A Small Binder on the Edge Strand of a WYL Domain-Containing Protein

The target is a WYL domain-containing protein, possibly one domain of it. The surface covered by the binder is built mainly from β-strands. One offers its backbone for pairing and carries nonpolar side chains interspersed with lysines; its neighbors add an aromatic ring and several charged groups. A binder here must satisfy the strand's backbone, cover its greasy patches and respect its charges.

Target sequence: MKILAEPIDAIVKFKGKEKPIPYKFRYSDAYGRLQEVRVDRILFCDEIKIAGIRALVYRCQSIVNGVEKLYELKYIVPECRWELYKM

Starting binder, a 71-residue miniprotein: MRVILILNPDDDVTFMATSRDWLDALREVAREEGIDSENAYVYVLNEDGTITRGRLALDPADEPEYLEALQ

Backbone model:
Amino acid sequence: MKILAEPIDAIVKFKGKEKPIPYKFRYSDAYGRLQEVRVDRILFCDEIKIAGIRALVYRCQSIVNGVEKLYELKYIVPECRWELYKM
Amino acid sequence: MRVILILNPDDDVTFMATSRDWLDALREVAREEGIDSENAYVYVLNEDGTITRGRLALDPADEPEYLEALQ
């Protein structure tokens, strides 16, 4: 997977006091077209801290246009924002 | 920040969107999750700090209810 670190818009599910669950997101492909992806499966979630900044990294899997895609979403906790981190 | 909330009748589950562009997708999420859109509200945090509330089944901008900003 390549590092993209692209800011994204998302729909996020919250259940009780559990960590945020990314549900859908949009990103711009190489041609500048918005692609909307449903997060089909979260394989795991790790908390990391880089230079004092907390982030949650989600390893995810989706079927997009019949093709399996593996990717990572990152939630930057103090900024409350999502990135398409790796794809 | 533009926050759109869908309240599940089981109040343990909430969906949040990062922009108003997601409104149609939130209606689809509600349908998939079995949320009655007639009884679900959308809350929007406006740039001026006010909160408006609309029904998910309608366009929230058509008949908004303005709520006081929370501190």

The structures and the outcomes described here are all computed; nothing has been measured in the laboratory.

On the target, Ile8 to Lys15 supply most of the pairing strand, with Gly16 in the loop beyond. Tyr23 to Arg26, Glu36 and Arg38 lie alongside. In the starting binder, Asp12, Thr14 and Met16 on the second strand pair through their backbones with target Gly16, Phe14 and Val12. Phe15 covers target Ile11, Lys13 and Tyr23, and Trp22, in the loop before the first helix, spreads over a broad patch. Each round below modifies the best design so far, called the parent.

The first round tests W22M. The complex formed by the target and the binder bearing W22M is likely tighter than with the parent. Trp22 touches target Asp9, Ala10, Ile11, Lys24, Phe25, Arg26 and Glu36; Met22 keeps only Asp9, Ala10, Ile11 and Arg26. Nearby, binder Asp24 gains a salt bridge with target Arg26, and Ser19 a hydrogen bond to Asp9. Perhaps a slimmer nonpolar side chain covers the patch well enough while leaving room for these polar contacts. W22M is kept, and its carrier becomes the parent.

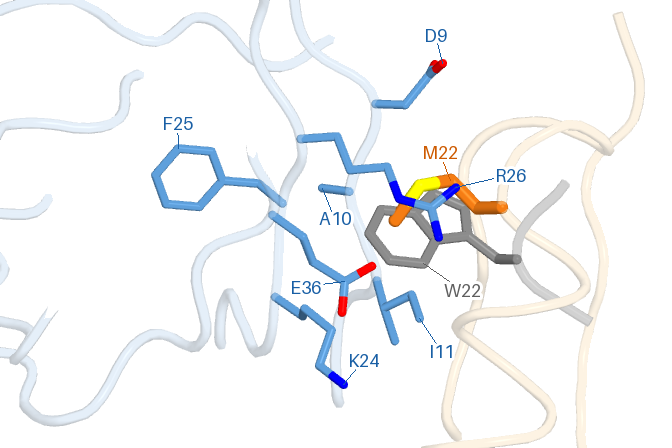
Close-up of W22M, with the old side chain in gray, the new one in orange and target residues Asp9, Ala10, Ile11, Lys24, Phe25, Arg26 and Glu36 in blue. Each close-up shows one of several predicted models, with close polar atoms joined by dashes; the text goes by what most predictions agree on, which may be fewer bonds.

What is modeled in the second round is R2N, T14S and F15L together, and the trio appears to leave binding to the target about unaffected. Position 2, on the first strand, has no steady target contact before or after. Ser14 keeps the backbone pairing with target Phe14. Leu15 still rests against Lys13 but loses Ile11 and Tyr23, as might be expected of a smaller side chain. Binder Glu32 gains a hydrogen bond to Tyr23 while Glu33 loses one. The parent stays as it was.

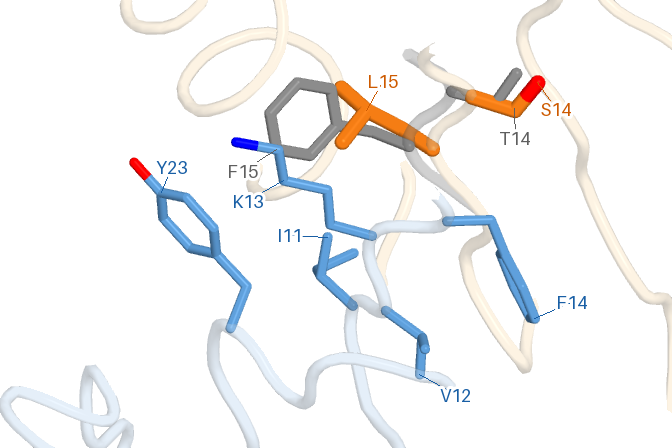
Close-up of F15L and T14S, with target residues Ile11, Val12, Lys13, Phe14 and Tyr23.

For T14A with M16Q, the model expects binding to hold at about the parent's level. Both positions sit on the second strand, and both keep their backbone hydrogen bonds, Ala14 with target Phe14 and Gln16 with target Val12. Gln16 also stays against the Phe14 side chain, though it gives up Met16's contact with Val12. The likely reason for so little change is that backbone pairing does not depend on these side chains. Neither mutation is carried forward.

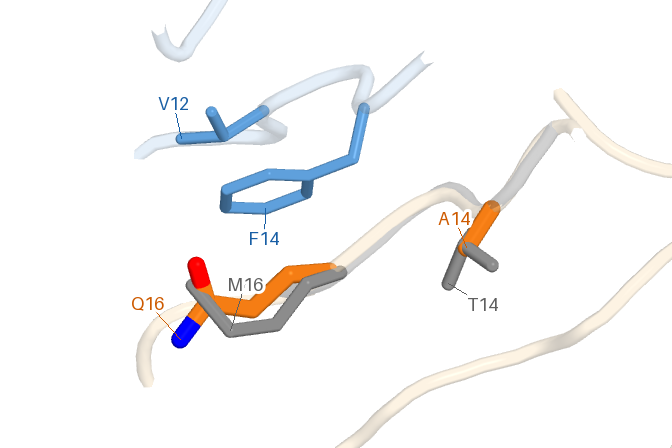
Close-up of M16Q and T14A, with target residues Val12 and Phe14.

The fourth round takes M16Q alone. The complex formed by the target and the binder bearing M16Q is likely about as tight as with the parent. The contacts change just as before: the pairing with target Val12 and the packing against Phe14 remain, and the side-chain contact with Val12 goes. Glutamine is polar but uncharged and similar in length to methionine, which may be why the strand tolerates it. The parent keeps Met16.

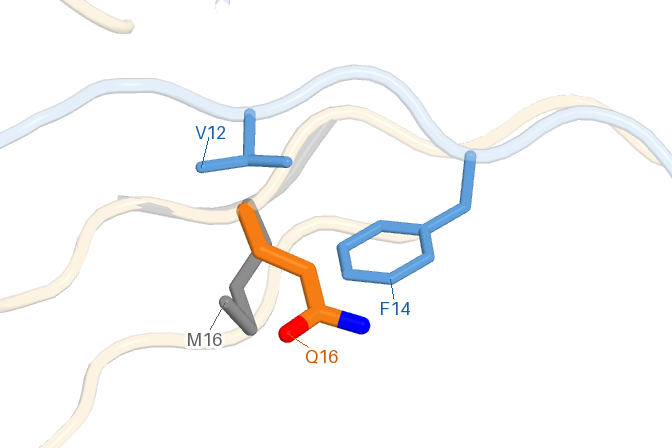
Close-up of M16Q, with target residues Val12 and Phe14.

What is modeled next is S19A, D21A and E32R, and the set appears to impair binding to the target severely. In the parent, Ser19 hydrogen-bonds to target Asp9, and Asp21 uses its backbone to reach Arg26, although its acidic side chain sits close to Asp9. Glu32, on the first helix, makes only marginal contact with Tyr23 and Lys24. With all three changed, the model no longer places the binder reliably. Alanine cannot replace serine's side-chain hydrogen bond, and arginine brings positive charge near Lys24; either could contribute, but the round cannot separate them. The parent stands.

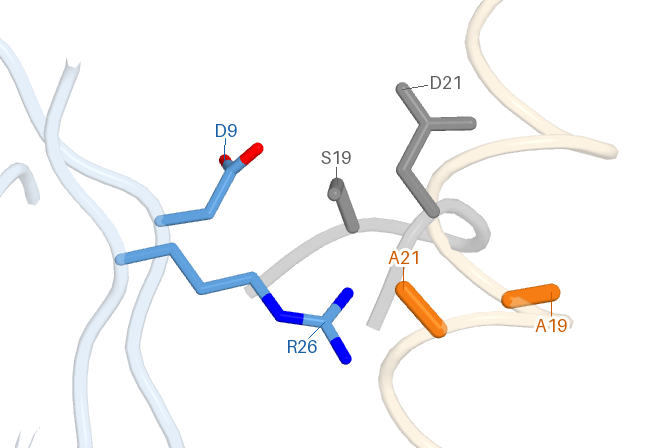
Close-up of D21A and S19A, the variant laid onto the earlier design's pose, with target residues Asp9 and Arg26.

For D12Y with A17G, the model expects binding to fall. Asp12 bonds to target Gly16 through both its backbone and its side chain; Tyr12 instead pairs with Phe14 and lies against its ring. The pose shifts. Binder Asp10 and Asp11 take over at Gly16, Thr14 loses its pairing with Phe14, and Phe15 loses Lys13 and Tyr23. Position 17 has only slight contact in either form. A bulky aromatic in place of a small acid may favor the altered strand pairing, but A17G could also play a part. The parent is unchanged.

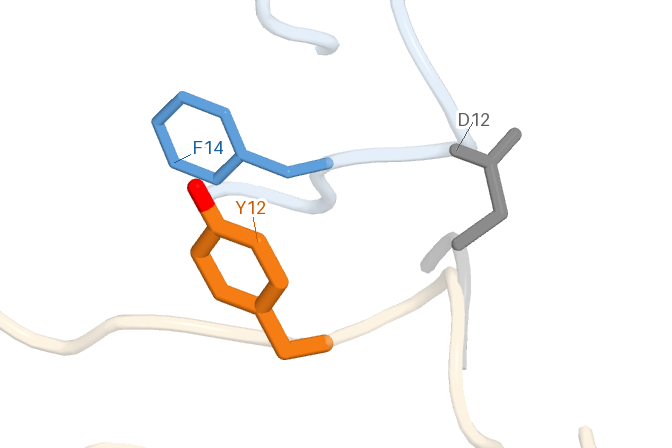
Close-up of D12Y, the old binder laid onto the new pose, with target residue Phe14.

The seventh round combines V13T, F15L and E33Q. The complex formed by the target and the binder bearing them is likely tighter than with the parent. Thr13 rests against target Lys13 and Lys15, as Val13 did. Leu15 keeps Lys13 and Tyr23 but loses Ile11. On the first helix, Gln33 retains Glu33's hydrogen bond to Tyr23 and adds packing against it. Elsewhere, Met22 reaches Phe25 and Val29 reaches Lys24, while Asp12 loses its pairing with Gly16. Threonine's polarity may suit the flanking lysines, but no single mutation can be credited. All three are kept, in a new parent.

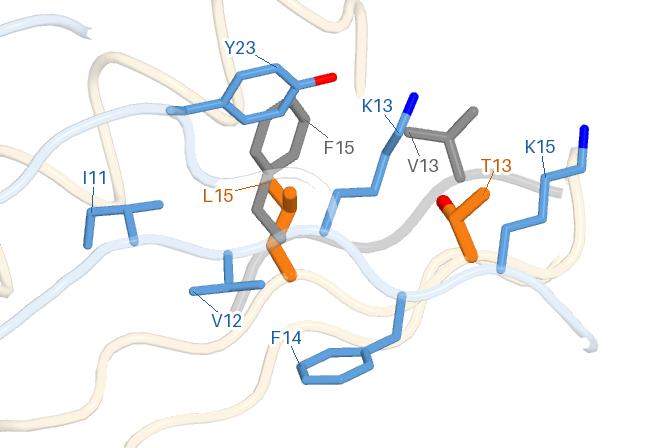
Close-up of F15L and V13T, with target residues Ile11, Val12, Lys13, Phe14, Lys15 and Tyr23.

What is modeled in this case is I6L, T14I and Q33E, and together they appear to leave binding to the target about unaffected. Residue 6 has no steady target contact, and Ile14 keeps the backbone pairing with Phe14. Glu33 holds on to Tyr23 and, being acidic, adds a salt bridge with target Lys13. Against that, Thr13 loses Lys15, Leu15 loses Tyr23 and Met22 loses Phe25, so the gain may simply be offset. The parent remains in place.

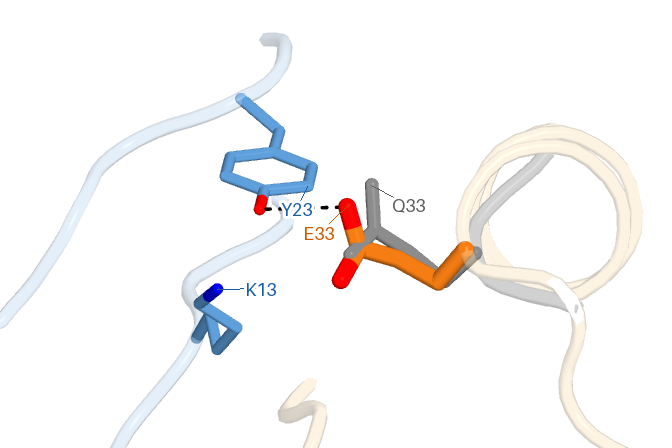
Close-up of Q33E, with target residues Lys13 and Tyr23.

For T14R, the model expects binding to fall. Arg14 preserves the backbone pairing with target Phe14 and even adds side-chain contact with it, and binder Thr18 gains a hydrogen bond to Asp9. The losses are Thr13's contact with Lys15 and Val29's with Lys24. These changes are modest, so the cause may instead be the added positive charge opposite a strand that already carries Lys13 and Lys15. Thr14 stays in the parent.

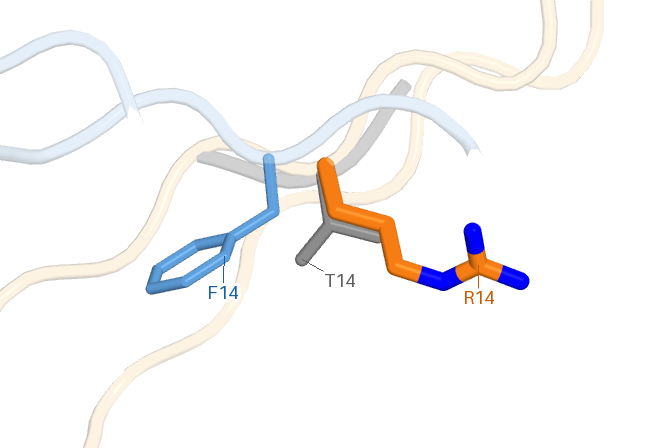
Close-up of T14R, with target residue Phe14.

The tenth round pairs T13D with V29I. The complex formed by the target and the binder bearing both is likely much looser than with the parent. On paper, Asp13 looks well suited: it stays against target Lys13 and Lys15 and gains a salt bridge with Lys13. Ile29, on the first helix, keeps Ile11 and Tyr23 but loses Lys24, and neighboring Ala25 loses Ile11. These small losses do not account for so large a predicted drop, and the two mutations cannot be told apart. Neither is adopted.

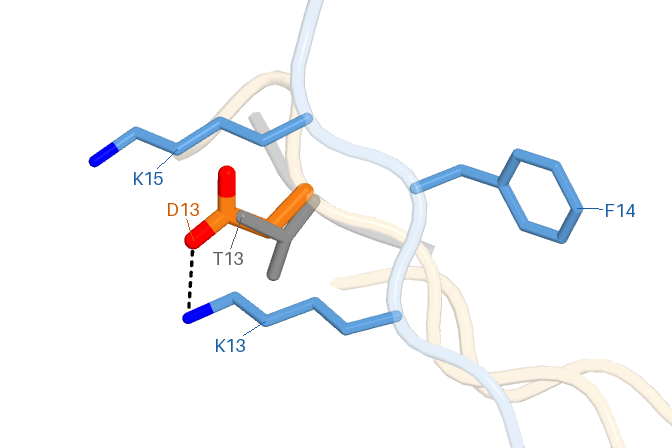
Close-up of T13D, with target residues Lys13, Phe14 and Lys15.

What is modeled now is A17M with A25R, and the pair appears to impair binding to the target severely. Ala17 lies at the margin of target Ala10 and Ile11, and Ala25, on the first helix, sits directly against Ile11. With both enlarged, the model finds no dependable placement for the binder. A long, charged arginine is a poor match for nonpolar Ile11, though the methionine may matter as well. The parent keeps both alanines.

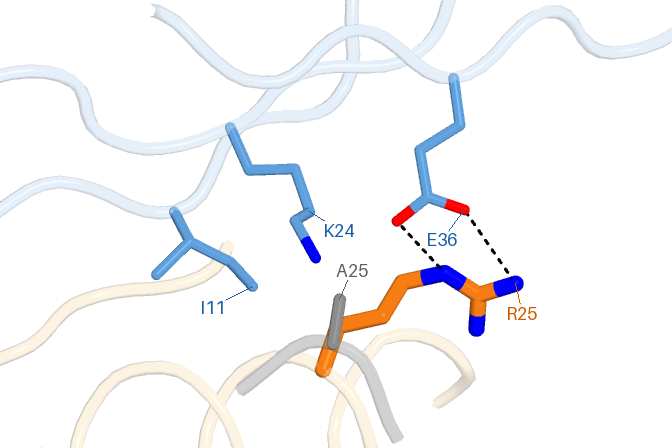
Close-up of A25R, with target residues Ile11, Lys24 and Glu36.

For M16K, the model expects binding to fall. Lys16 retains everything Met16 has, the backbone pairing with target Val12 and the packing against Phe14, and Thr18 gains a hydrogen bond to Asp9. The contacts therefore offer no explanation. Charge might: lysine adds a positive group near a target strand rich in lysines, whereas uncharged glutamine was tolerated here in an earlier parent. Met16 stays.

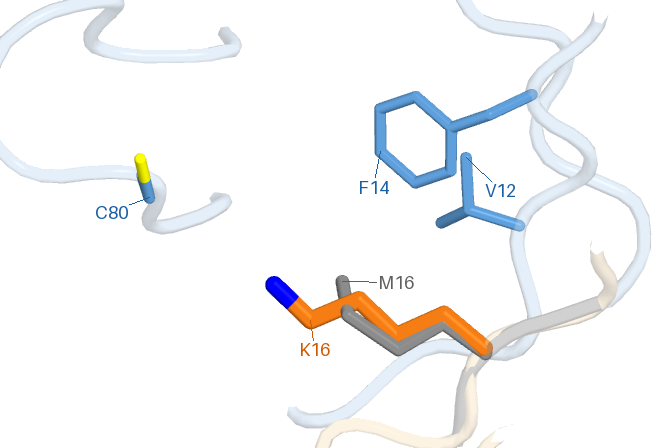
Close-up of M16K, with target residues Val12, Phe14 and Cys80.

The next round joins T13D, E28N and Q33F. The complex formed by the target and the binder bearing all three is likely looser than with the parent. Asp13 now touches only target Lys13, with no salt bridge. Asn28 loses Glu28's salt bridge with Lys24, though it also removes an acid from the vicinity of Glu36. Phe33 rests against Lys13 and Tyr23 but cannot hydrogen-bond through its side chain as Gln33 does. Lost polar contacts on the helix are a plausible cause, but the three effects remain entangled. None is carried forward.

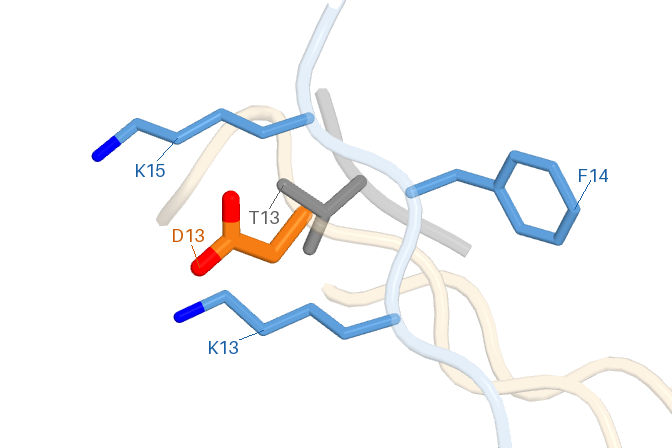
Close-up of T13D, with target residues Lys13, Phe14 and Lys15.

What is modeled in this round is M16Q with A69I, and the two appear to enhance binding to the target. Gln16 keeps the same contacts as Met16, and residue 69, on the fifth strand, has no steady target contact in either form. The gains lie elsewhere: Leu7 reaches target Lys13, and Thr18 hydrogen-bonds to Asp9 and rests against Ala10. Leu15 loses Tyr23, and Met22 loses Phe25. How the mutations bring this about is unclear, and neither can be singled out. Both are kept, and the design carrying them is the new parent.

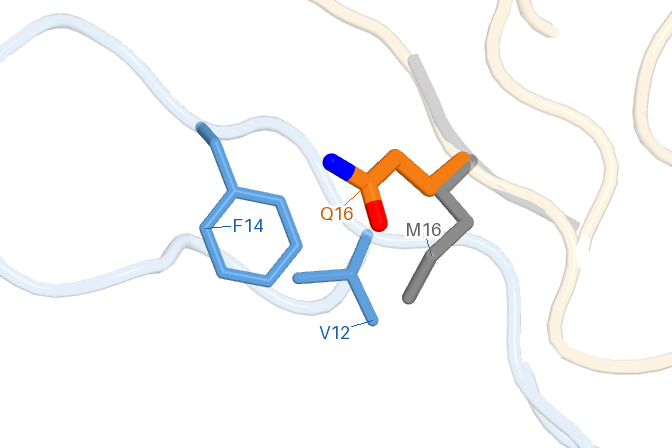
Close-up of M16Q, with target residues Val12 and Phe14.

For V3S, T14A and Q71N, the model expects binding to fall. Residues 3 and 71 have no steady target contact, and Ala14 keeps its backbone pairing with target Phe14. Leu15 regains Tyr23, but Leu7 and Thr13 both lose Lys13, and Thr18 loses its hydrogen bond to Asp9. These losses fit the outcome without revealing which mutation causes them. T14A was tolerated earlier alongside M16Q, so it is not an obvious culprit. The parent is retained.

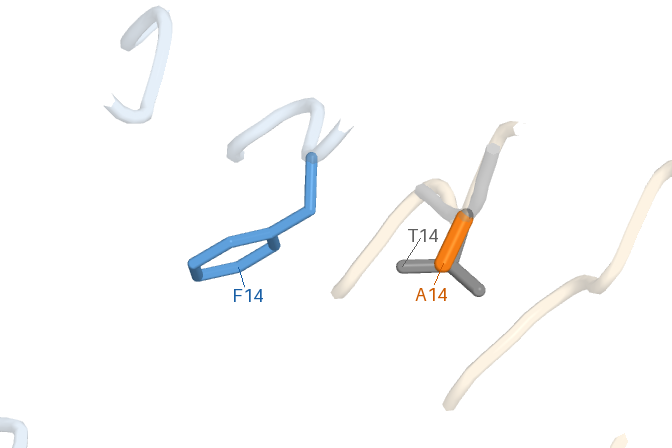
Close-up of T14A, with target residue Phe14.

A further round tries M1R, L23V and A61D. The complex formed by the target and the binder bearing these three is likely looser than with the parent. None of the positions has a steady target contact, before or after. Elsewhere, Asp12 pairs with target Gly16 and Leu15 reaches Tyr23, while Leu7 loses Lys13, Thr18 loses Ala10 and Ser19 loses its hydrogen bond to Asp9. With gains and losses so mixed, the contacts do not explain the decline. The mutations are dropped.

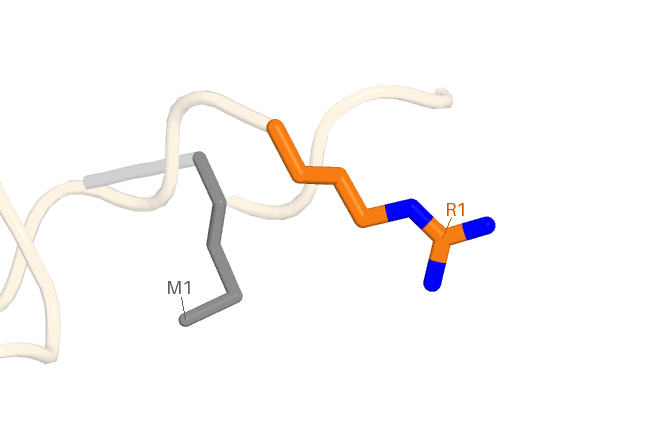
Close-up of M1R, the old binder laid onto the new pose, with no target residue close enough to be drawn.

The best design is therefore the parent from the round that joined M16Q with A69I. It differs from the starting binder by V13T, F15L, M16Q, W22M, E33Q and A69I, and it is predicted to bind far better.

Best design: MRVILILNPDDDTTLQATSRDMLDALREVAREQGIDSENAYVYVLNEDGTITRGRLALDPADEPEYLEILQ

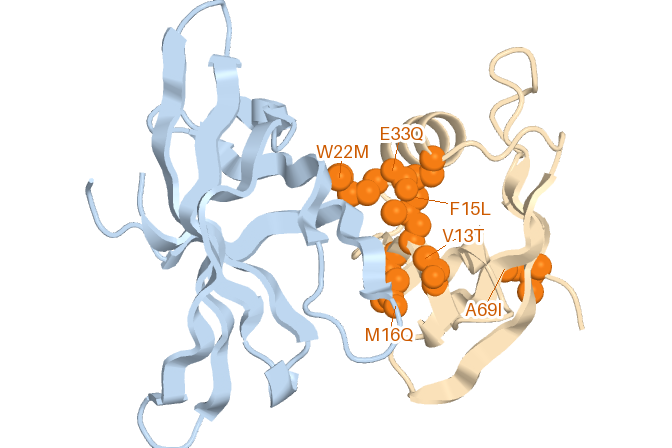
The whole final complex, with the target in pale blue, the binder in pale orange and the side chains that differ from the start shown as orange spheres.

What the predictions favor on this target begins with strand pairing. Binder positions 14 and 16 meet target Phe14 and Val12 through their backbones, so several uncharged side chains are tolerated there, while arginine at 14 and lysine at 16 each weaken predicted binding when tried alone. Position 13, between target Lys13 and Lys15, does well with threonine. Aspartate there looks attractive on charge grounds, yet both combinations containing it fare worse.

Around target Ile11, the predictions favor compact nonpolar side chains: methionine at 22, the one change shown to help by itself, with leucine at 15 and 26, alanine at 25 and valine at 29. In the loop, Thr18 and Ser19 offer hydrogen bonds to Asp9, and Asp21 reaches Arg26 through its backbone. On the helix, Glu28 forms salt bridges with Lys24 and Arg38, Glu32 joins Arg38, and Gln33 hydrogen-bonds to Lys13 and Tyr23.

The things to avoid are extra positive charge on the pairing strand and, more tentatively, bulk or charge at position 25, an aromatic at position 12, and the loss of several polar loop and helix residues at once. Those last cautions come from combined mutations. Positions far from the target deserve care too, since changes there can accompany a predicted loss that the contacts do not explain.